# Reading mutations in a minibinder against a ribosomal subunit interface protein

The surface this binder covers is formed mainly by two helices of a ribosomal subunit interface protein from Phyllobacteriaceae. Acidic and basic side chains lie there among exposed nonpolar and aromatic ones.

Target sequence: MKITPQIRFRGMEPSPSVEEVIHERIGRLARFDDRITSCNVVVEAPHRHGHRGKIYHVRVDITVPGREIVAGRESEENHAHEDVYVAIRDSFNAAQRQLEDVARKMSGHRVKPHPETHHGTVVRLVPEEGFGFISGPDGREFFFRRESMASDSQWETLAVGNEVRFAEHEGEKGPYASAVMPA

The starting design, a 69-residue minibinder: SLTPAEDDREYDVFIGVLRAMERAGVDLDRLTLDEVAAGVRDLRRRYPGVSEASVRRIAARMRRIVERQ

The predicted pose of the binder on its target:
Amino acid sequence: MKITPQIRFRGMEPSPSVEEVIHERIGRLARFDDRITSCNVVVEAPHRHGHRGKIYHVRVDITVPGREIVAGRESEENHAHEDVYVAIRDSFNAAQRQLEDVARKMSGHRVKPHPETHHGTVVRLVPEEGFGFISGPDGREFFFRRESMASDSQWETLAVGNEVRFAEHEGEKGPYASAVMPA
Amino acid sequence: SLTPAEDDREYDVFIGVLRAMERAGVDLDRLTLDEVAAGVRDLRRRYPGVSEASVRRIAARMRRIVERQ
């Protein structure tokens, strides 16, 4: 695997069995799609208070050049996700379907092999927290995380003022960048 | 190499074994090698159509759970 996946647990202690299951699913994705540059997984345990808090949420965030795939947008009413392994399966299956769709669209658009990418300049880095901001061509600032870069070595050499290429996204918290790479 | 459908079936078998061990009172976050061995024996009994290659891969996954501890 060309990446070091990140697995985070929220509302629970790290679980070796859950980690192994997630690593198995990440390995499967990497065997079917070698474009993956980052994979971040968050396992959120059920809420402790409230009568409806028995459902696990598993978010899978995958970056390929020019794209970010986010899967595991939860349904509060999916009781099958009281089983954490079912939640993992469903989130990774959704991620794989999105990756397959991305690959199919790129194949079907032969004359447009590269997604819309932008050039920008790194204007802020917070290395101790693993994020930064890129100023794009229209003056907007795009949030990005270390995990959005192709490799940890590219992150470690990145500095304010460096030119980068990135894919633009609109998130719930504002603009963000994926597939960040040196220009 | 496994097709996507074969990978899905193998994953479901692996999870089924983990769940059976939990129902029998095994703490998967303190899993022992003896419990892995017992789980592999139970895997063959519960899923007699599973190939020996799949059994070996699943056993290796269970051993990695022990290693992550």

All structures and changes in binding described here are computed by a model, not measured.

The binder meets the target through helix 1, helix 3 and nearby loop residues. Each mutant alters the current lead, meaning the best binder so far, and is compared with it.

## R64L

What happens when leucine replaces an arginine in binder helix 3?

Prediction: R64L is expected to hurt. R64 forms a salt bridge with target E20, which leucine cannot do. That loss is a plausible cause, though the model cannot place the mutant reliably. The starting design stays.

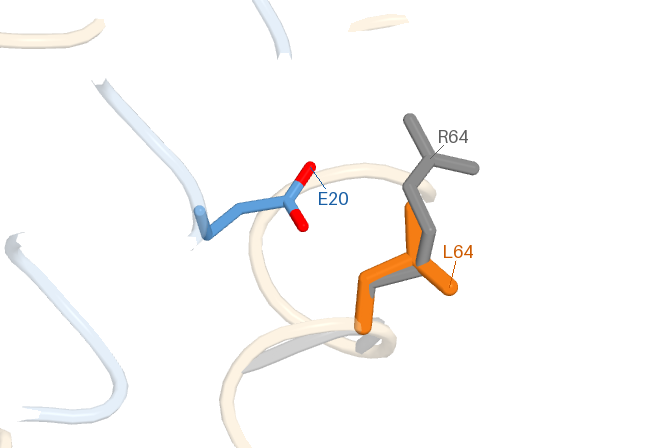
R64L laid onto the earlier pose near target E20, with the old side chain gray, the new one orange and target residues blue. These views use one predicted model apiece and draw its polar contacts as dashes; the text counts only contacts that most of the models share.

## D8P/R19E

How does helix 1 fare with a proline and a reversed charge?

Prediction: This mutant is less likely to bind, by the model, and is dropped. Binder D8 pairs with target R28, while binder R19 pairs with target D83 and rests against Y85. The mutant's placement is uncertain. Proline may distort the helix and glutamate may repel D83, but their effects cannot be separated.

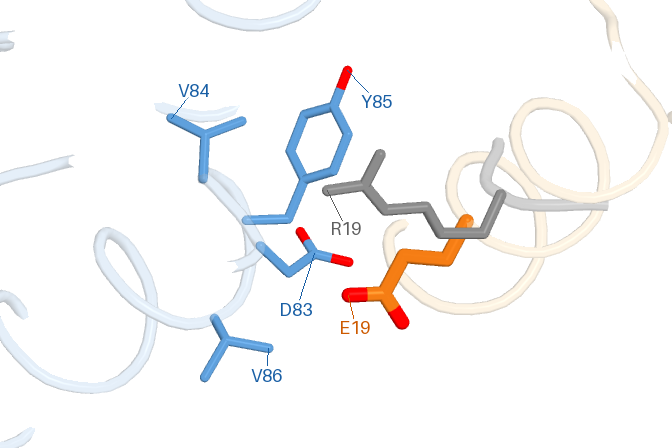
R19E with target D83, V84, Y85 and V86.

## R61A

What does trimming a helix 3 arginine to alanine do?

Prediction: R61A is expected to help, and becomes the current lead. R61 lies against target E24 without forming a salt bridge, whereas alanine touches target E20. A short side chain may let the helices settle together more easily.

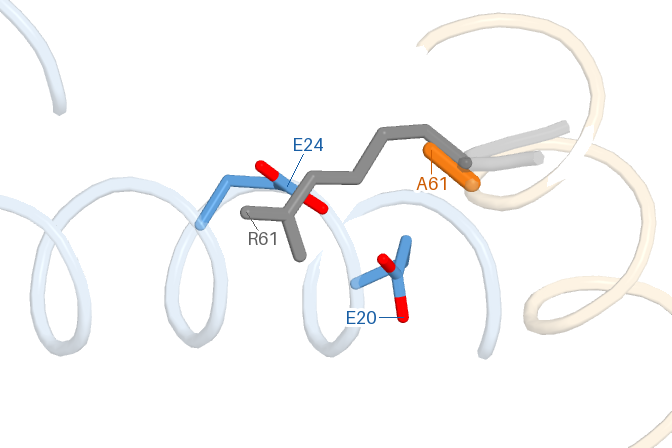
R61A with target E20 and E24.

## A61S

Does adding a hydroxyl at the same position matter?

Prediction: A61S leaves predicted binding about the same, so alanine stays. Serine keeps the contact with target E20 and adds a hydrogen bond to it, which perhaps only replaces bonds to water.

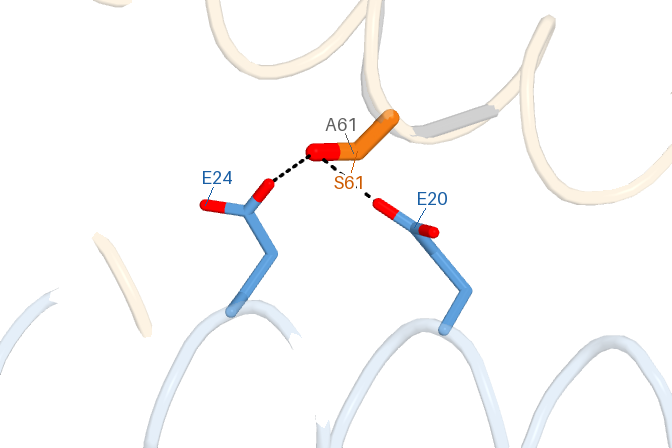
A61S near target E20 and E24, with the old binder laid onto the new pose.

## D7S

What if serine replaces an aspartate early in helix 1?

Prediction: Little change is expected, and D7 is retained. Its salt bridges to target R28 and R31 give way to a glancing contact with R28. These charge pairs may contribute little overall, as is common where water is close by.

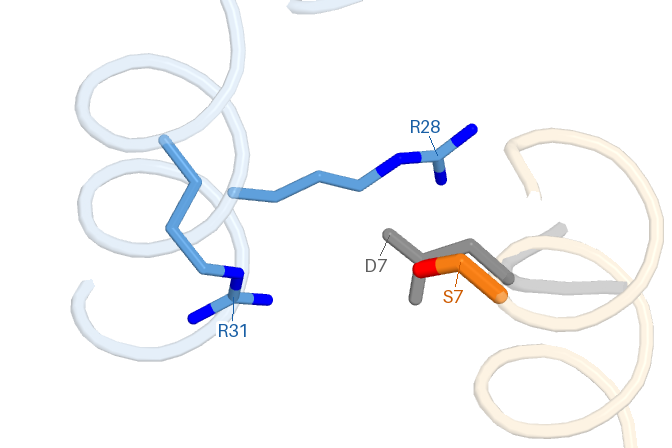
D7S with target R28 and R31.

## L18Y/D29V

How do a tyrosine in helix 1 and a valine in the following loop fare?

Prediction: The pair is expected to hurt badly and is discarded. Binder L18 only grazes target V21 and Y85, while binder D29 hydrogen-bonds to target S15 and S17 and touches P16. No dependable arrangement emerges for the mutant. Valine's side chain cannot make those bonds, and tyrosine may be too bulky, so either could be responsible.

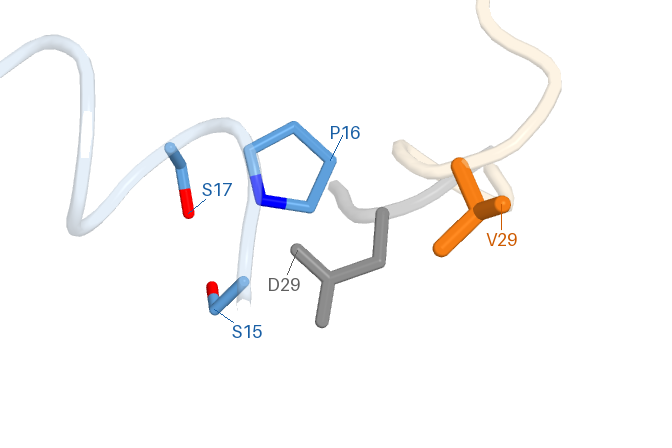
D29V with target S15, P16 and S17.

## Y11F

What follows from removing the hydroxyl of a helix 1 tyrosine?

Prediction: By the model, Y11F is far more likely to bind, and it joins R61A in the current lead. Y11 lies against target V21, R25 and R89 and hydrogen-bonds to the backbone of Y85. Phenylalanine gives up that bond, keeps the packing and also reaches target R28.

Nearby, binder D7 gains contact with target F32 and binder F14 with target E24, while binder L28 leaves target S17. Without a hydroxyl to accommodate, the ring may seat better among the valine and the nonpolar stems of the arginines.

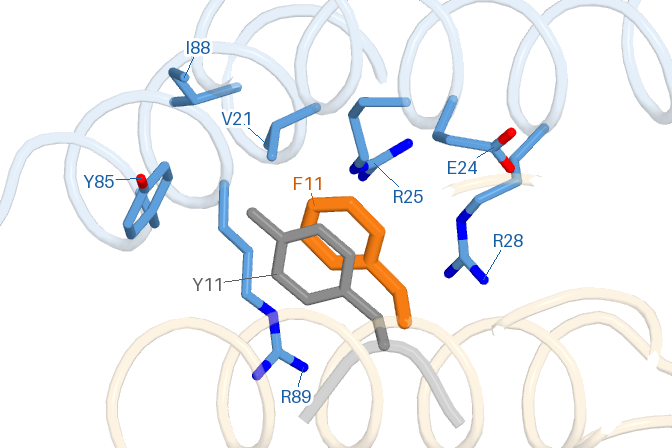
Y11F with target V21, E24, R25, R28, Y85, I88 and R89.

## F11D

How does aspartate compare with a ring among those arginines?

Prediction: F11D is expected to hurt, so F11 stays. Aspartate forms salt bridges with target R25 and R28 but loses the ring's packing, including that against V21 and R89. Filling this site appears to matter more than matching its charge.

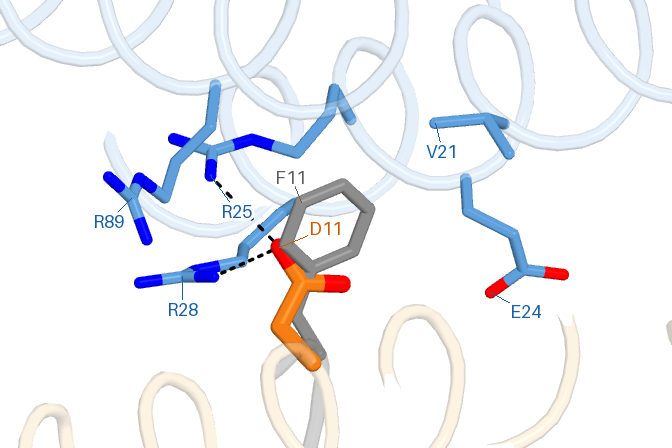
F11D with target V21, E24, R25, R28 and R89.

## R68Y

What does tyrosine do at the end of helix 3?

Prediction: R68Y is about as likely to bind as the current lead, by the model, and is not adopted. R68 spans target P16, E19, E20 and H23, with a salt bridge to E20 and a hydrogen bond to H23. Tyrosine still covers P16 and E20 and hydrogen-bonds to E20, which may be compensation enough.

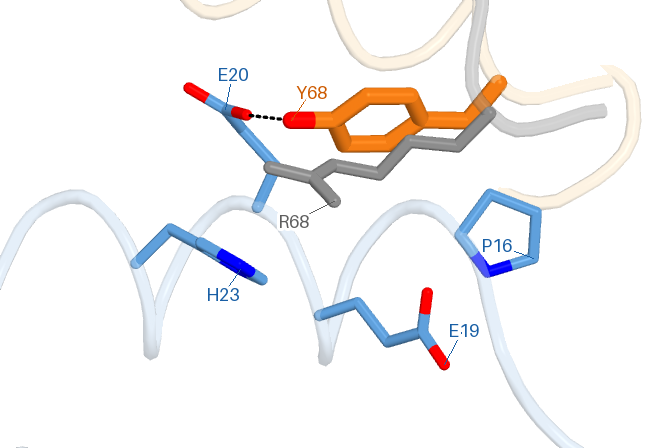
R68Y with target P16, E19, E20 and H23.

## R19F/A61Y

What if helices 1 and 3 each receive an aromatic ring?

Prediction: The model finds this mutant much less likely to bind, and neither mutation is kept. Binder F19 trades the salt bridge with target D83 for contact with Y85 and V86. Binder Y61 touches target E24, as A61 does in the current lead, while binder F14 loses contact with E24. Crowding at position 61 or a ring beside D83 could contribute, but neither is tested alone.

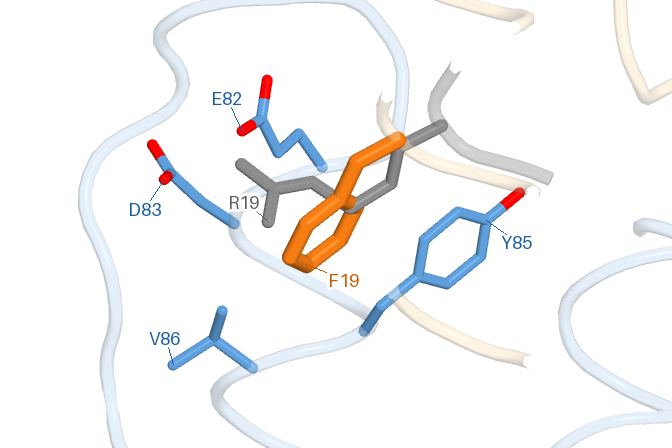
R19F with target E82, D83, Y85 and V86.

## D12Y

How does exchanging a helix 1 aspartate for tyrosine play out?

Prediction: D12Y is expected to make little difference, and D12 remains. In place of a salt bridge to target R89, tyrosine lies against R89, G130, F131 and R145 and hydrogen-bonds to N93 and E147. The binder shifts, moving its D7 away from target R28, R31 and F32. Gains and losses may cancel.

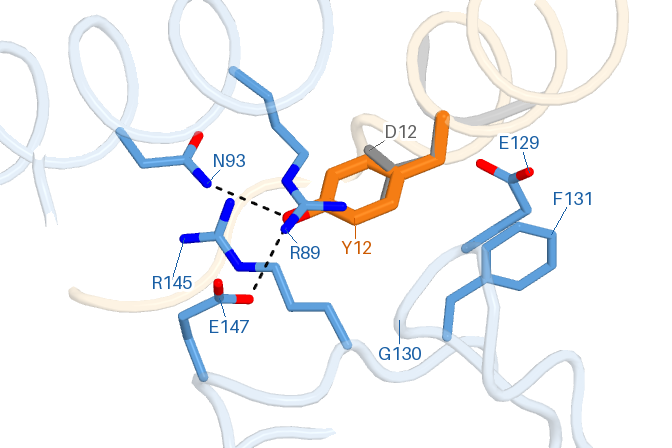
D12Y near target R89, N93, E129, G130, F131, R145 and E147, with the old binder laid onto the new pose.

## F14E

What happens when glutamate replaces a ring midway along helix 1?

Prediction: F14E is expected to hurt and is set aside. F14 rests on target V21 and E24. Glutamate loses that packing and brings a negative charge close to E24, probably adding repulsion. Binder P4 and D7 also lose touch with target F32.

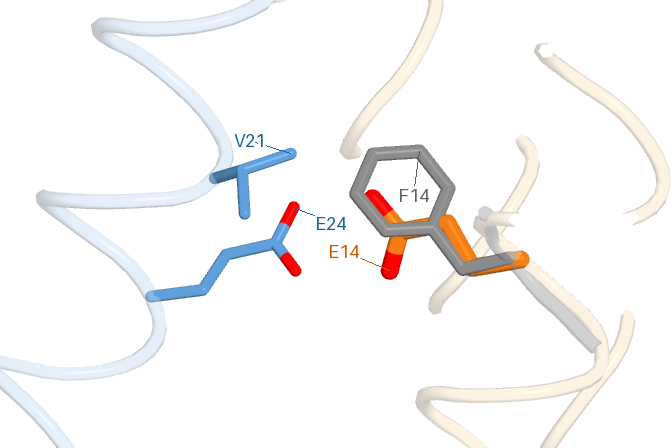
F14E near target V21 and E24, with the old binder laid onto the new pose.

## P4D/D12L

What if helix 1 gains an aspartate at its start and loses one further along?

Prediction: Binding becomes far less likely, by the model, so the current lead stands. Binder P4 sits against target F32, whereas D4 makes a backbone hydrogen bond with target R28. Binder L12 merely brushes target R89, the salt-bridge partner of D12. D12Y gives up that bridge with little effect, though with new contacts, so the blame here remains open.

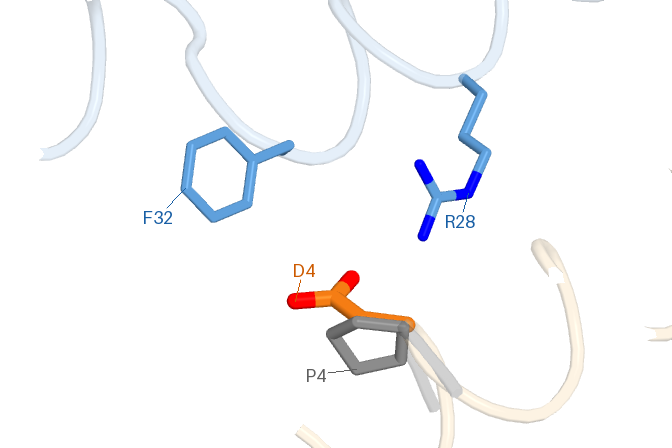
P4D with target R28 and F32.

## I15R

How does arginine fare in place of a helix 1 isoleucine?

Prediction: I15R is expected to hurt greatly, and I15 stays. Isoleucine lies against target Y85. Arginine touches Y85 and V86 and forms a salt bridge with D83, but it also approaches the target's positive R89. Repulsion and the cost of partly burying a charge may outweigh the bridge.

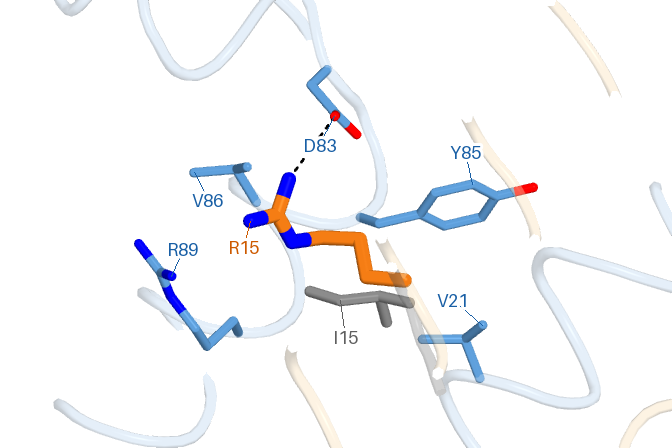
I15R with target V21, D83, Y85, V86 and R89.

## R19K/L28N

What do lysine in helix 1 and asparagine in the following loop do together?

Prediction: The pair is expected to help, and both are carried forward. Binder K19 touches target D83 and V86 without arginine's salt bridge to D83. Binder N28 hydrogen-bonds to target Y85, where leucine offered only packing, and binder E22 gains a hydrogen bond to Y85 too. Polar partners for this tyrosine may explain the gain, though neither mutation can be credited alone.

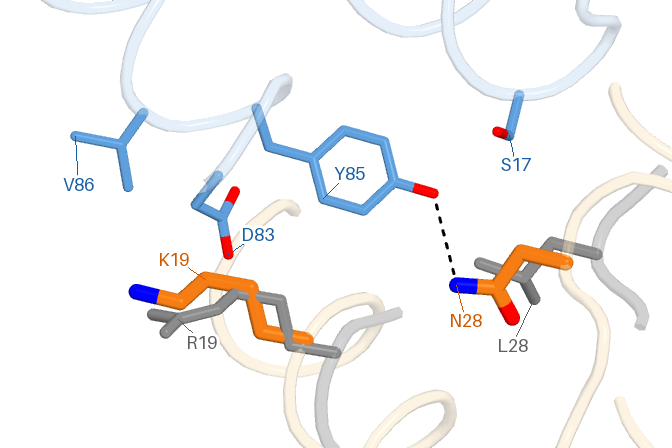
R19K/L28N with target S17, D83, Y85 and V86.

## What this target wants from a binder

The best design overall carries Y11F/R19K/L28N/R61A and is, by the model, far more likely to bind than the start. Its interface is predicted with confidence.

Its sequence: SLTPAEDDREFDVFIGVLKAMERAGVDNDRLTLDEVAAGVRDLRRRYPGVSEASVRRIAAAMRRIVERQ

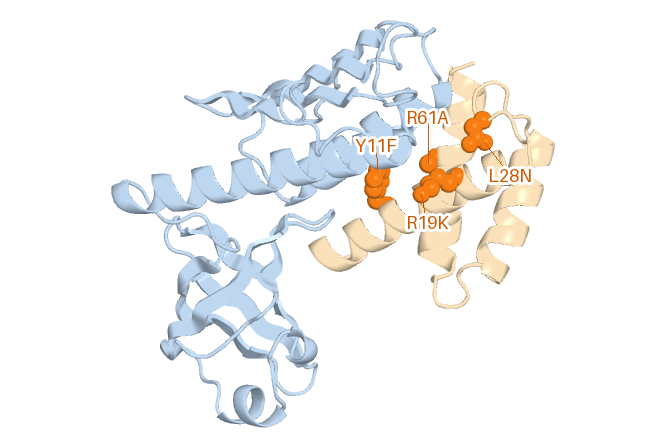
The whole final complex, with the target pale blue, the binder pale orange and side chains that differ from the start as orange spheres.

The predictions favor a nonpolar core on binder helix 1: F11 among target V21, R25, R28 and R89, F14 against V21 and E24, and I15 against Y85. Charges at these binder positions fare poorly, even when they form salt bridges.

Around that core, they favor a small residue at binder position 61 and arginine at 64, facing target E20 and E24. Paired mutations give less direct support to binder K19 with N28 near target D83 and Y85, and to binder D29 bonding with target S15 and S17. Binder positions 7, 12 and 68 each tolerate the single substitution tried.

The combinations to avoid, by the model, are D8P/R19E, L18Y/D29V, R19F/A61Y and P4D/D12L, although the harmful member of each is unresolved.